Q: The target is the co-chaperonin GroES: MSDQATTLKIKPLGDRILVKREEEASTARGGIILPDTAKKKQDRAEVLALGTGKKDDKGQQLPFEVQVGNIVLIDKYSGQELTVEGEEYVIVQMSEVIAVLQ

The starting nanobody, numbered sequentially like the target, is: QVQLQESGGGSVQAGGSLTLSCAASGYTFSNHAMGWFRQAPGKENEGVAAISAQLGYTTYADSVKGRFTISRDNAKDTVYLRMNSLKPEDTAIYYCASLVQFTLEEGDADYWGQGTQVTVSS

Here is the predicted structure of the unmutated complex.
């Protein structure tokens, strides 16, 4: 089994965006390392990639309401989760983004 | 306007270490993912490492994982590549790039630095 990291090649389609949730610290209360199953999903995420977009009824590209690098608020259980090389990502639609922070 | 300037290249023996720096100006550095790419003589440009804009998530090419570390300091508008355990195969011109997305694809680079030579002798 290769343990090499591969190049991240996730390209969202349509009005979807690729985000990665803020990670909860591995250290628990009192310094005990929490296992992954005890970590809670965060509602904040960084936008890593924008999808190909959607077009209006005149064929013109609709702009995204977020930019790569934004920190966004998303519902803890929204989106399609995926794991690539042990790292967890989420694909959400623009409508599933609640707010852009900052 | 937008400028990326690499530094820290040079010659080193195999097994050695170097740290590259890339100073950015002319745009809001903290809003952009950054990457390092390299081109060895006679070879295509390849992505080496990338780092996300705000939370600092990283990804690496398989050939450098465990030996190279990308980092950034958004207060200094600077991205770094610490290269350890260097091999002759790492000999290349290294380029800093500002990325429109968090990837190792050169097609996602908006702006490029001028490059810095790294030479690793056996």
């Amino acid at each position: 089994m290769s343990d090499q990291a591969t190049t991240l090649k996730i390209k969202p389609l349509g009005d979807r965006i690729l985000v990665k949730r803020e990670e909860e610290a591995s250290t628990a209360r009192g310094g005990i390392i929490l296992p992954d199953t005890a970590k809670k999903k965060q509602d904040r995420a960084e936008v890593l990639a924008l999808g190909t977009g959607k077009k209006d009824d005149k064929g013109q590209q609709l702009p995204f309401e977020v930019q790569v690098g934004n920190i966004v608020l998303i519902d803890k259980y929204s989106g399609q989760e995926l794991t690539v090389e042990g790292e967890e990502y989420v694909i959400v639609q623009m409508s599933e983004v609640i707010a852009v922070l900052q | 306007q937008v400028q990326l300037q690499e530094s820290g290249g040079g010659s080193v023996q195999a097994g050695g270490s170097l740290t590259l720096s890339c100073a950015a100006s002319g745009y809001t550095f903290s809003n952009h993912a950054m990457g390092w790419f390299r081109q060895a003589p006679g070879k295509e440009n390849e992505g080496v490492a990338a780092i996300s804009a705000q939370l600092g998530y990283t990804t690496y090419a398989d050939s450098v994982k465990g030996r190279f570390t990308i980092s950034r300091d958004n207060a200094k508008d600077t991205v770094y590549l610490r290269m350890n355990s260097l091999k002759p195969e790492d000999t290349a011109i290294y380029y800093c790039a500002s990325l429109v997305q968090f990837t190792l694809e050169e097609g996602d680079a908006d702006y490029w630095g001028q490059g810095t030579q790294v030479t690793v002798s056996s």

A: Every structure and outcome here is predicted, and none comes from measurement.

Q: How does binding respond to the binder mutations Gln101 to Phe and Leu104 to His?

A: Predicted binding is greatly impaired. In the starting CDR3 loop, Gln101 rests against target Ala49 and hydrogen-bonds to the Leu50 backbone, while binder Leu104 touches target Thr7. Phenylalanine's side chain cannot make that bond, but the variant has no reliable pose, and neither mutation can be singled out.

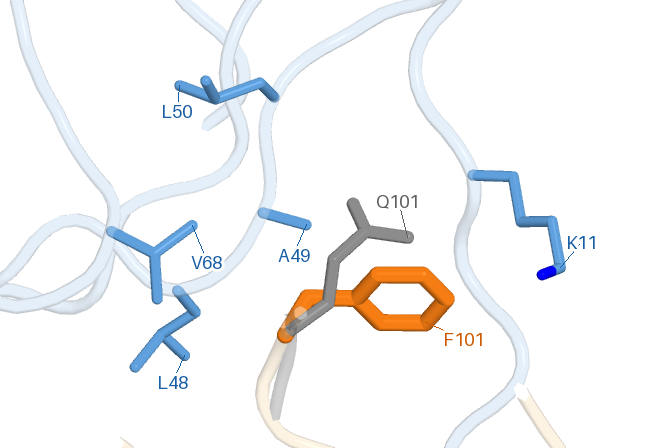
Gln101 to Phe is overlaid on the earlier pose, with the old side chain gray, the new one orange and target residues, including Ala49 and Leu50, blue. Dashes in these pictures mark polar contacts in a single prediction; the description keeps to bonds found in a majority of the models.

Q: If we make Ser52 to Asp and Phe102 to His, do we lose affinity?

A: Yes, predicted affinity falls sharply, and no dependable pose emerges. Ser52 originally hydrogen-bonds to target Glu46, which could repel an aspartate. Phe102 lies against target Leu8 and Leu48, a greasy surface that probably suits polar histidine less.

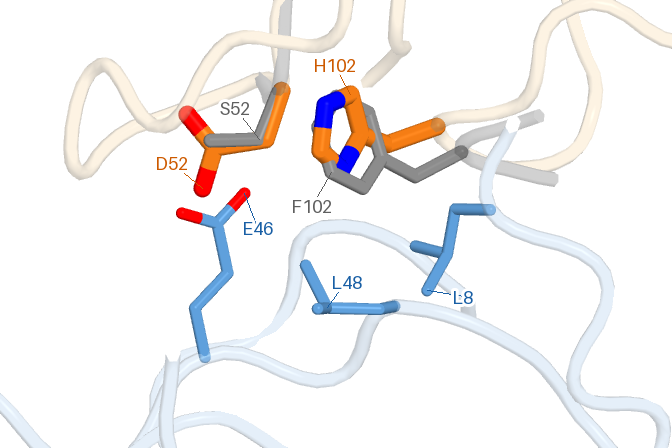
Ser52 to Asp and Phe102 to His are overlaid on the earlier pose near target Leu8, Glu46 and Leu48.

Q: Is the variant with Phe102 to Tyr and Leu104 to Phe worth pursuing?

A: No, it is predicted to bind worse. Tyr102 keeps both leucine contacts and the backbone hydrogen bond with target Leu48, while Phe104 reaches target Ala5 as well as Thr7. These contacts do not explain the decline.

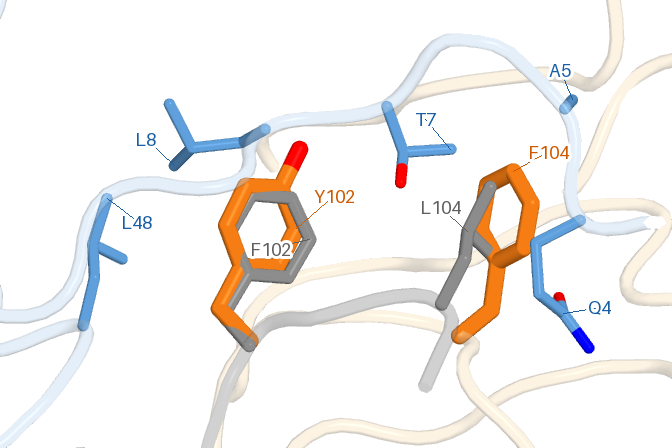
Phe102 to Tyr and Leu104 to Phe appear with target Ala5, Thr7, Leu8 and Leu48.

Q: Are Phe102 to Ile and Leu104 to Asn harmful or helpful to the complex?

A: Very harmful in the prediction, which cannot place the binder reliably. Losing the aromatic ring against target Leu8 and Leu48 may matter, as may putting a polar amide beside target Thr7.

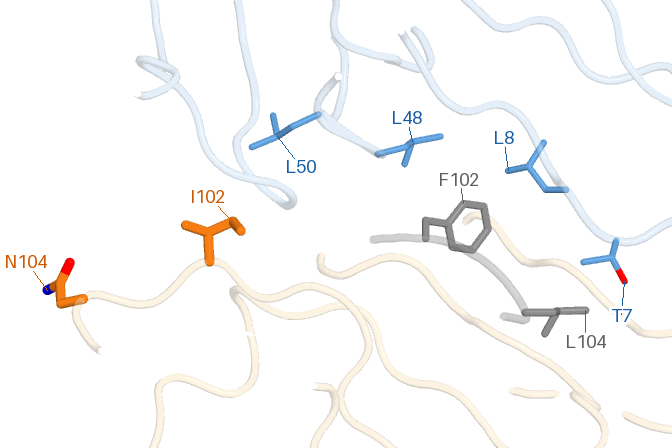
Phe102 to Ile and Leu104 to Asn are overlaid on the earlier pose near target Thr7, Leu8 and Leu48.

Q: Characterise the binding outcome of Tyr57 to Asn with Asp108 to Met.

A: Modelled binding is impaired. Tyr57, in CDR2, lies against target Lys20 and Glu23 and hydrogen-bonds to the Arg21 backbone. The variant docks differently, with Asn57 touching target Val100 and hydrogen-bonding to the target's Asn70, Gln102 and Glu65 backbone. Binder position 108 has no stable contact before or after, though its mutation may still contribute.

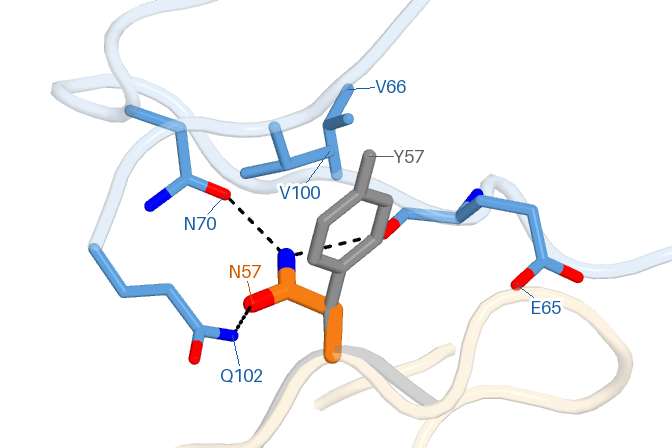
Tyr57 to Asn appears near target Glu65, Asn70, Val100 and Gln102, with the old binder overlaid on the new pose.

Q: Does Tyr57 to Arg cost us affinity?

A: Yes, computed affinity drops steeply, leaving no trustworthy pose. Despite nearby target glutamates, a flexible, charged side chain seems a poor substitute for the ring against target Lys20.

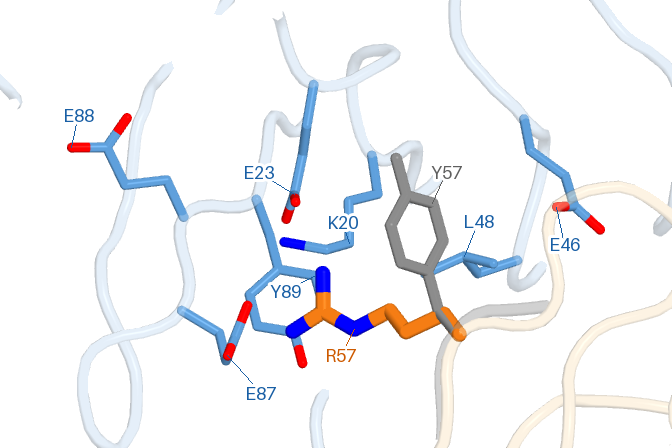
Tyr57 to Arg is overlaid on the earlier pose near target Lys20, Glu23 and Glu46.

Q: Is Tyr57 to Phe worth pursuing?

A: Yes, it is predicted to bind better and replaces the start as the running best. The ring stays against target Lys20 but loses the Glu23 contact and the Arg21 bond. Binder Gln101 also loses its bond to target Leu50. Those losses do not explain the gain, but they suggest that the hydroxyl is dispensable.

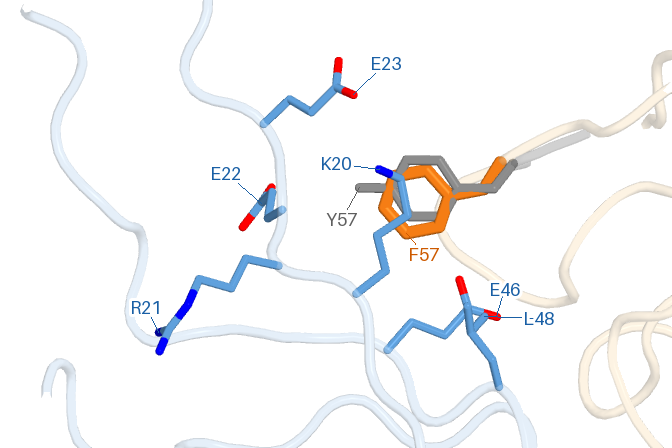
Tyr57 to Phe appears with target Lys20, Arg21 and Glu23.

Q: Do Leu55 to Ile and Leu104 to Glu harm or help?

A: They are predicted to harm the complex badly, and its pose becomes uncertain. Leu55, in CDR2, nestles against target Glu22, Glu46 and Ile71. Isoleucine branches closer to the backbone and may fit poorly there, or a charge beside target Thr7 may be costly.

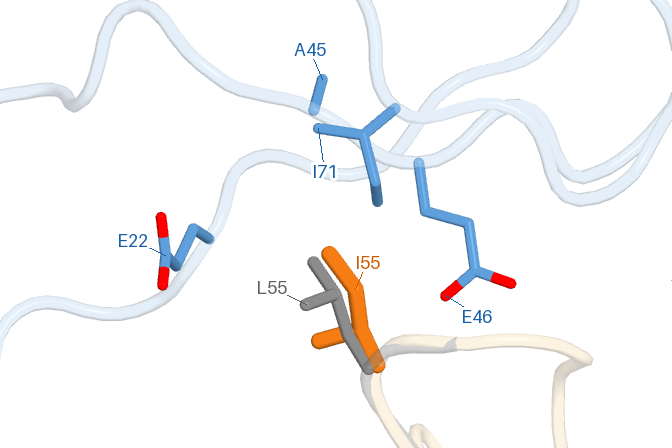
Leu55 to Ile is overlaid on the earlier pose near target Glu22, Glu46 and Ile71.

Q: Characterise the outcome of Ser52 to Arg with Gln54 to Glu.

A: Expected binding is severely impaired, with no convincing pose. Ser52 and the backbone of Gln54 both hydrogen-bond to target Glu46 in the running best. Arginine may crowd that site, while glutamate brings a like charge near it.

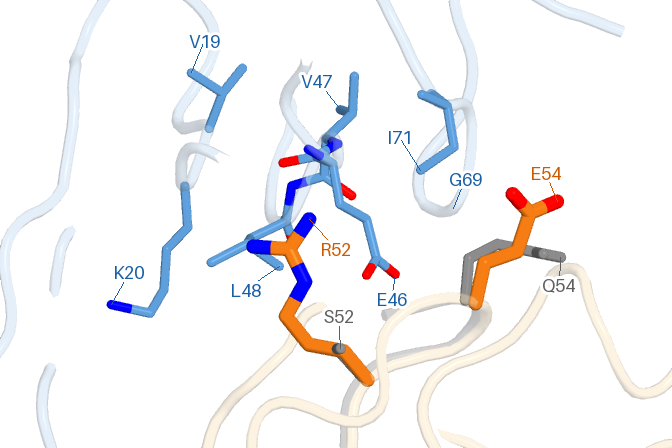
Ser52 to Arg and Gln54 to Glu are overlaid on the earlier pose near target Glu46 and Ile71.

Q: If we make Gln54 to Lys and Gln101 to Glu, do we lose affinity?

A: No, we gain predicted affinity, and both join Phe57 in the running best. Lys54 keeps the contacts with target Glu46 and Ile71, adds packing against Glu46 and hydrogen-bonds to the Gly69 backbone. Where Gln101 touches target Ala49 and Val68, Glu101 keeps Ala49, bonds to the Leu50 backbone and forms a salt bridge with Lys11. Target Lys9 also gains packing from binder Thr103 and a salt bridge from binder Asp108. Either mutation, or both, could be responsible.

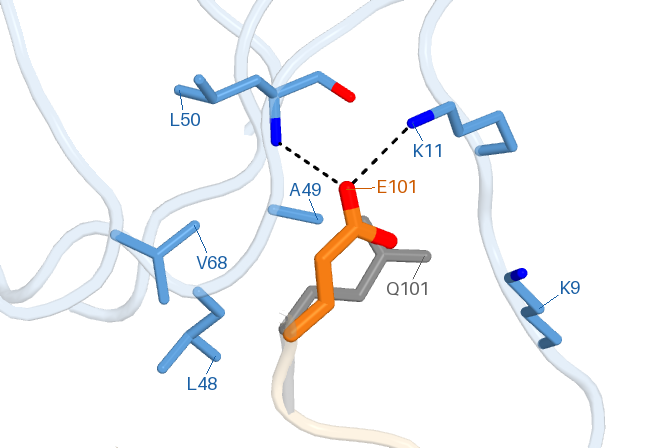
Gln101 to Glu appears with target Lys9, Lys11, Ala49 and Leu50.

Q: Is Leu55 to Glu with Phe57 to Tyr worth pursuing?

A: No, modelled binding is far worse, and the binder cannot be placed with confidence. The variant restores the less favored tyrosine beside target Lys20 and puts an acid where leucine meets target Glu22 and Glu46, plausibly causing repulsion.

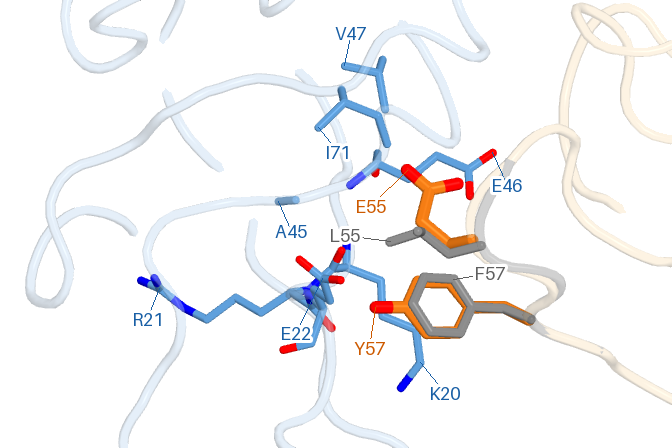
Leu55 to Glu and Phe57 to Tyr are overlaid on the earlier pose near target Lys20, Glu22 and Glu46.

Q: Is Phe102 to Tyr alone harmful or helpful?

A: Neither; it is predicted to be roughly neutral, so Phe102 stays. Tyrosine preserves the packing and backbone bond with target Leu48, although binder Thr103 loses touch with target Lys9. This points to Phe104 as the liability in the earlier pairing, though the surrounding design differs.

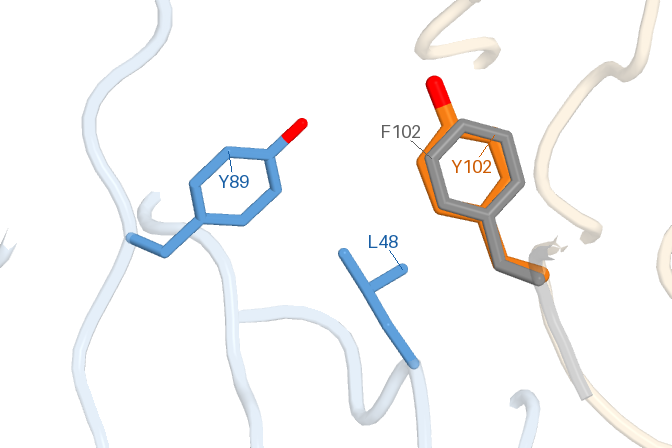
Phe102 to Tyr appears with target Leu48 and Tyr89.

Q: How does binding respond to Leu55 to Val with Thr103 to Gly?

A: Predicted binding is impaired. The shorter Val55 keeps target Glu22 and Glu46 but no longer reaches Ile71, and Gly103 gives up the contact with target Lys9. Binder Phe57 gains contacts with target Leu48, Glu87 and Tyr89, apparently too little to offset lost packing or a more flexible CDR3.

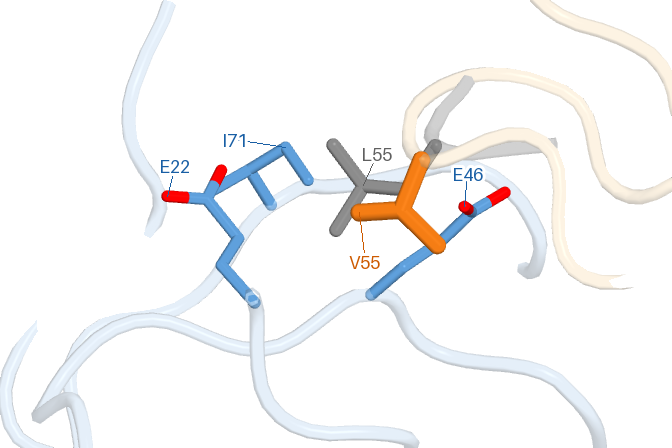
Leu55 to Val appears with target Glu22, Glu46 and Ile71.

Q: If we make Val100 to Ser, do we lose affinity?

A: No, computed affinity stays about the same, and the running best keeps Val100. Either side chain only grazes target Val68, so this CDR3 position probably contributes little.

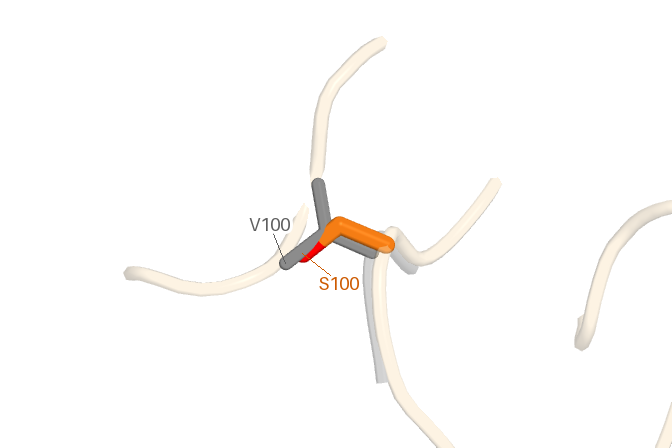
Val100 to Ser appears with no target residue close enough to draw.

Q: Is Ala33 to Val with Thr103 to Ser worth pursuing?

A: Yes, it is expected to bind better, and both mutations enter the running best. Val33, in CDR1, brushes target Val68, whereas alanine has no stable contact. Ser103 loses threonine's contact with target Lys9, while binder Glu101 gains a salt bridge to that lysine and loses its bond to target Leu50. The new charge pairing may explain the gain, but neither mutation is isolated.

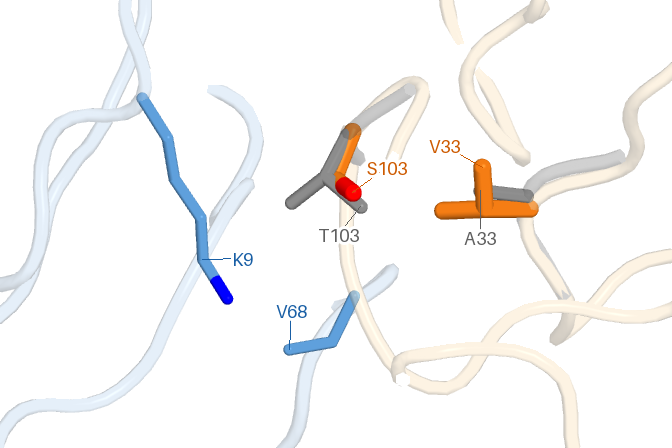
Ala33 to Val and Thr103 to Ser appear with target Lys9 and Val68.

Q: Is Leu55 to Glu alone harmful or helpful?

A: It is predicted to be harmful, so Leu55 stays. Glu55 keeps the backbone bond to target Glu46 but loses packing against Glu46 and Ile71 and sits close to negatively charged Glu22. Binder Phe57 also loses a contact that the running best makes with target Glu23. Repulsion and poorer packing probably both contribute.

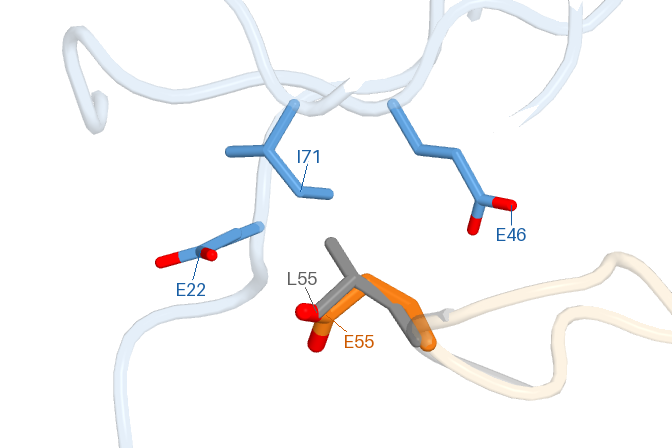
Leu55 to Glu appears with target Glu22, Glu46 and Ile71.

Q: Which design is best overall?

A: The one carrying Ala33 to Val, Gln54 to Lys, Tyr57 to Phe, Gln101 to Glu and Thr103 to Ser. It is predicted to bind far better than the start, with a confidently modelled interface.

Its sequence is: QVQLQESGGGSVQAGGSLTLSCAASGYTFSNHVMGWFRQAPGKENEGVAAISAKLGFTTYADSVKGRFTISRDNAKDTVYLRMNSLKPEDTAIYYCASLVEFSLEEGDADYWGQGTQVTVSS

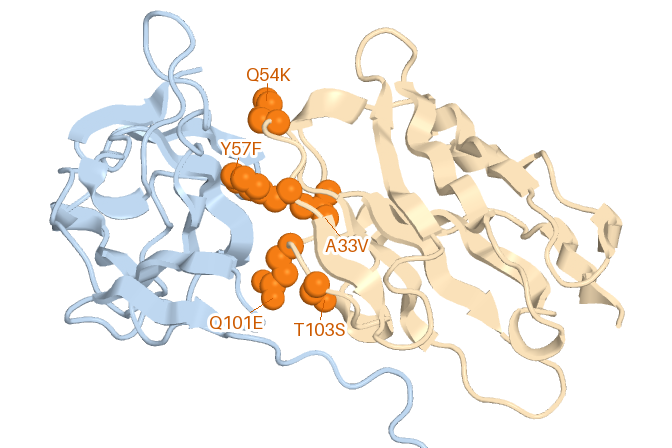
The whole final complex shows the target in pale blue and the binder in pale orange, with side chains that differ from the start as orange spheres.

Q: What does this target want from a binder?

A: The predictions favor a CDR2 that holds target Glu46 through a small Ser52 and the backbone of binder residues 53 to 55. They prefer leucine at 55, reaching target Ile71, and phenylalanine at 57, against target Lys20.

In CDR3, they favor phenylalanine or tyrosine at 102 against target Leu48, leucine at 104 beside target Thr7, and acids at 101 and 108 facing the target's Lys9 and Lys11 patch. Binder Lys54 and Glu101 are supported only as a pair, as are Val33 and Ser103.

The predictions argue against glutamate at 55 and arginine at 57. Less certainly, since the evidence comes from paired mutations, they also discourage a charge at 52, isoleucine or valine at 55, histidine or isoleucine at 102, and replacing Leu104.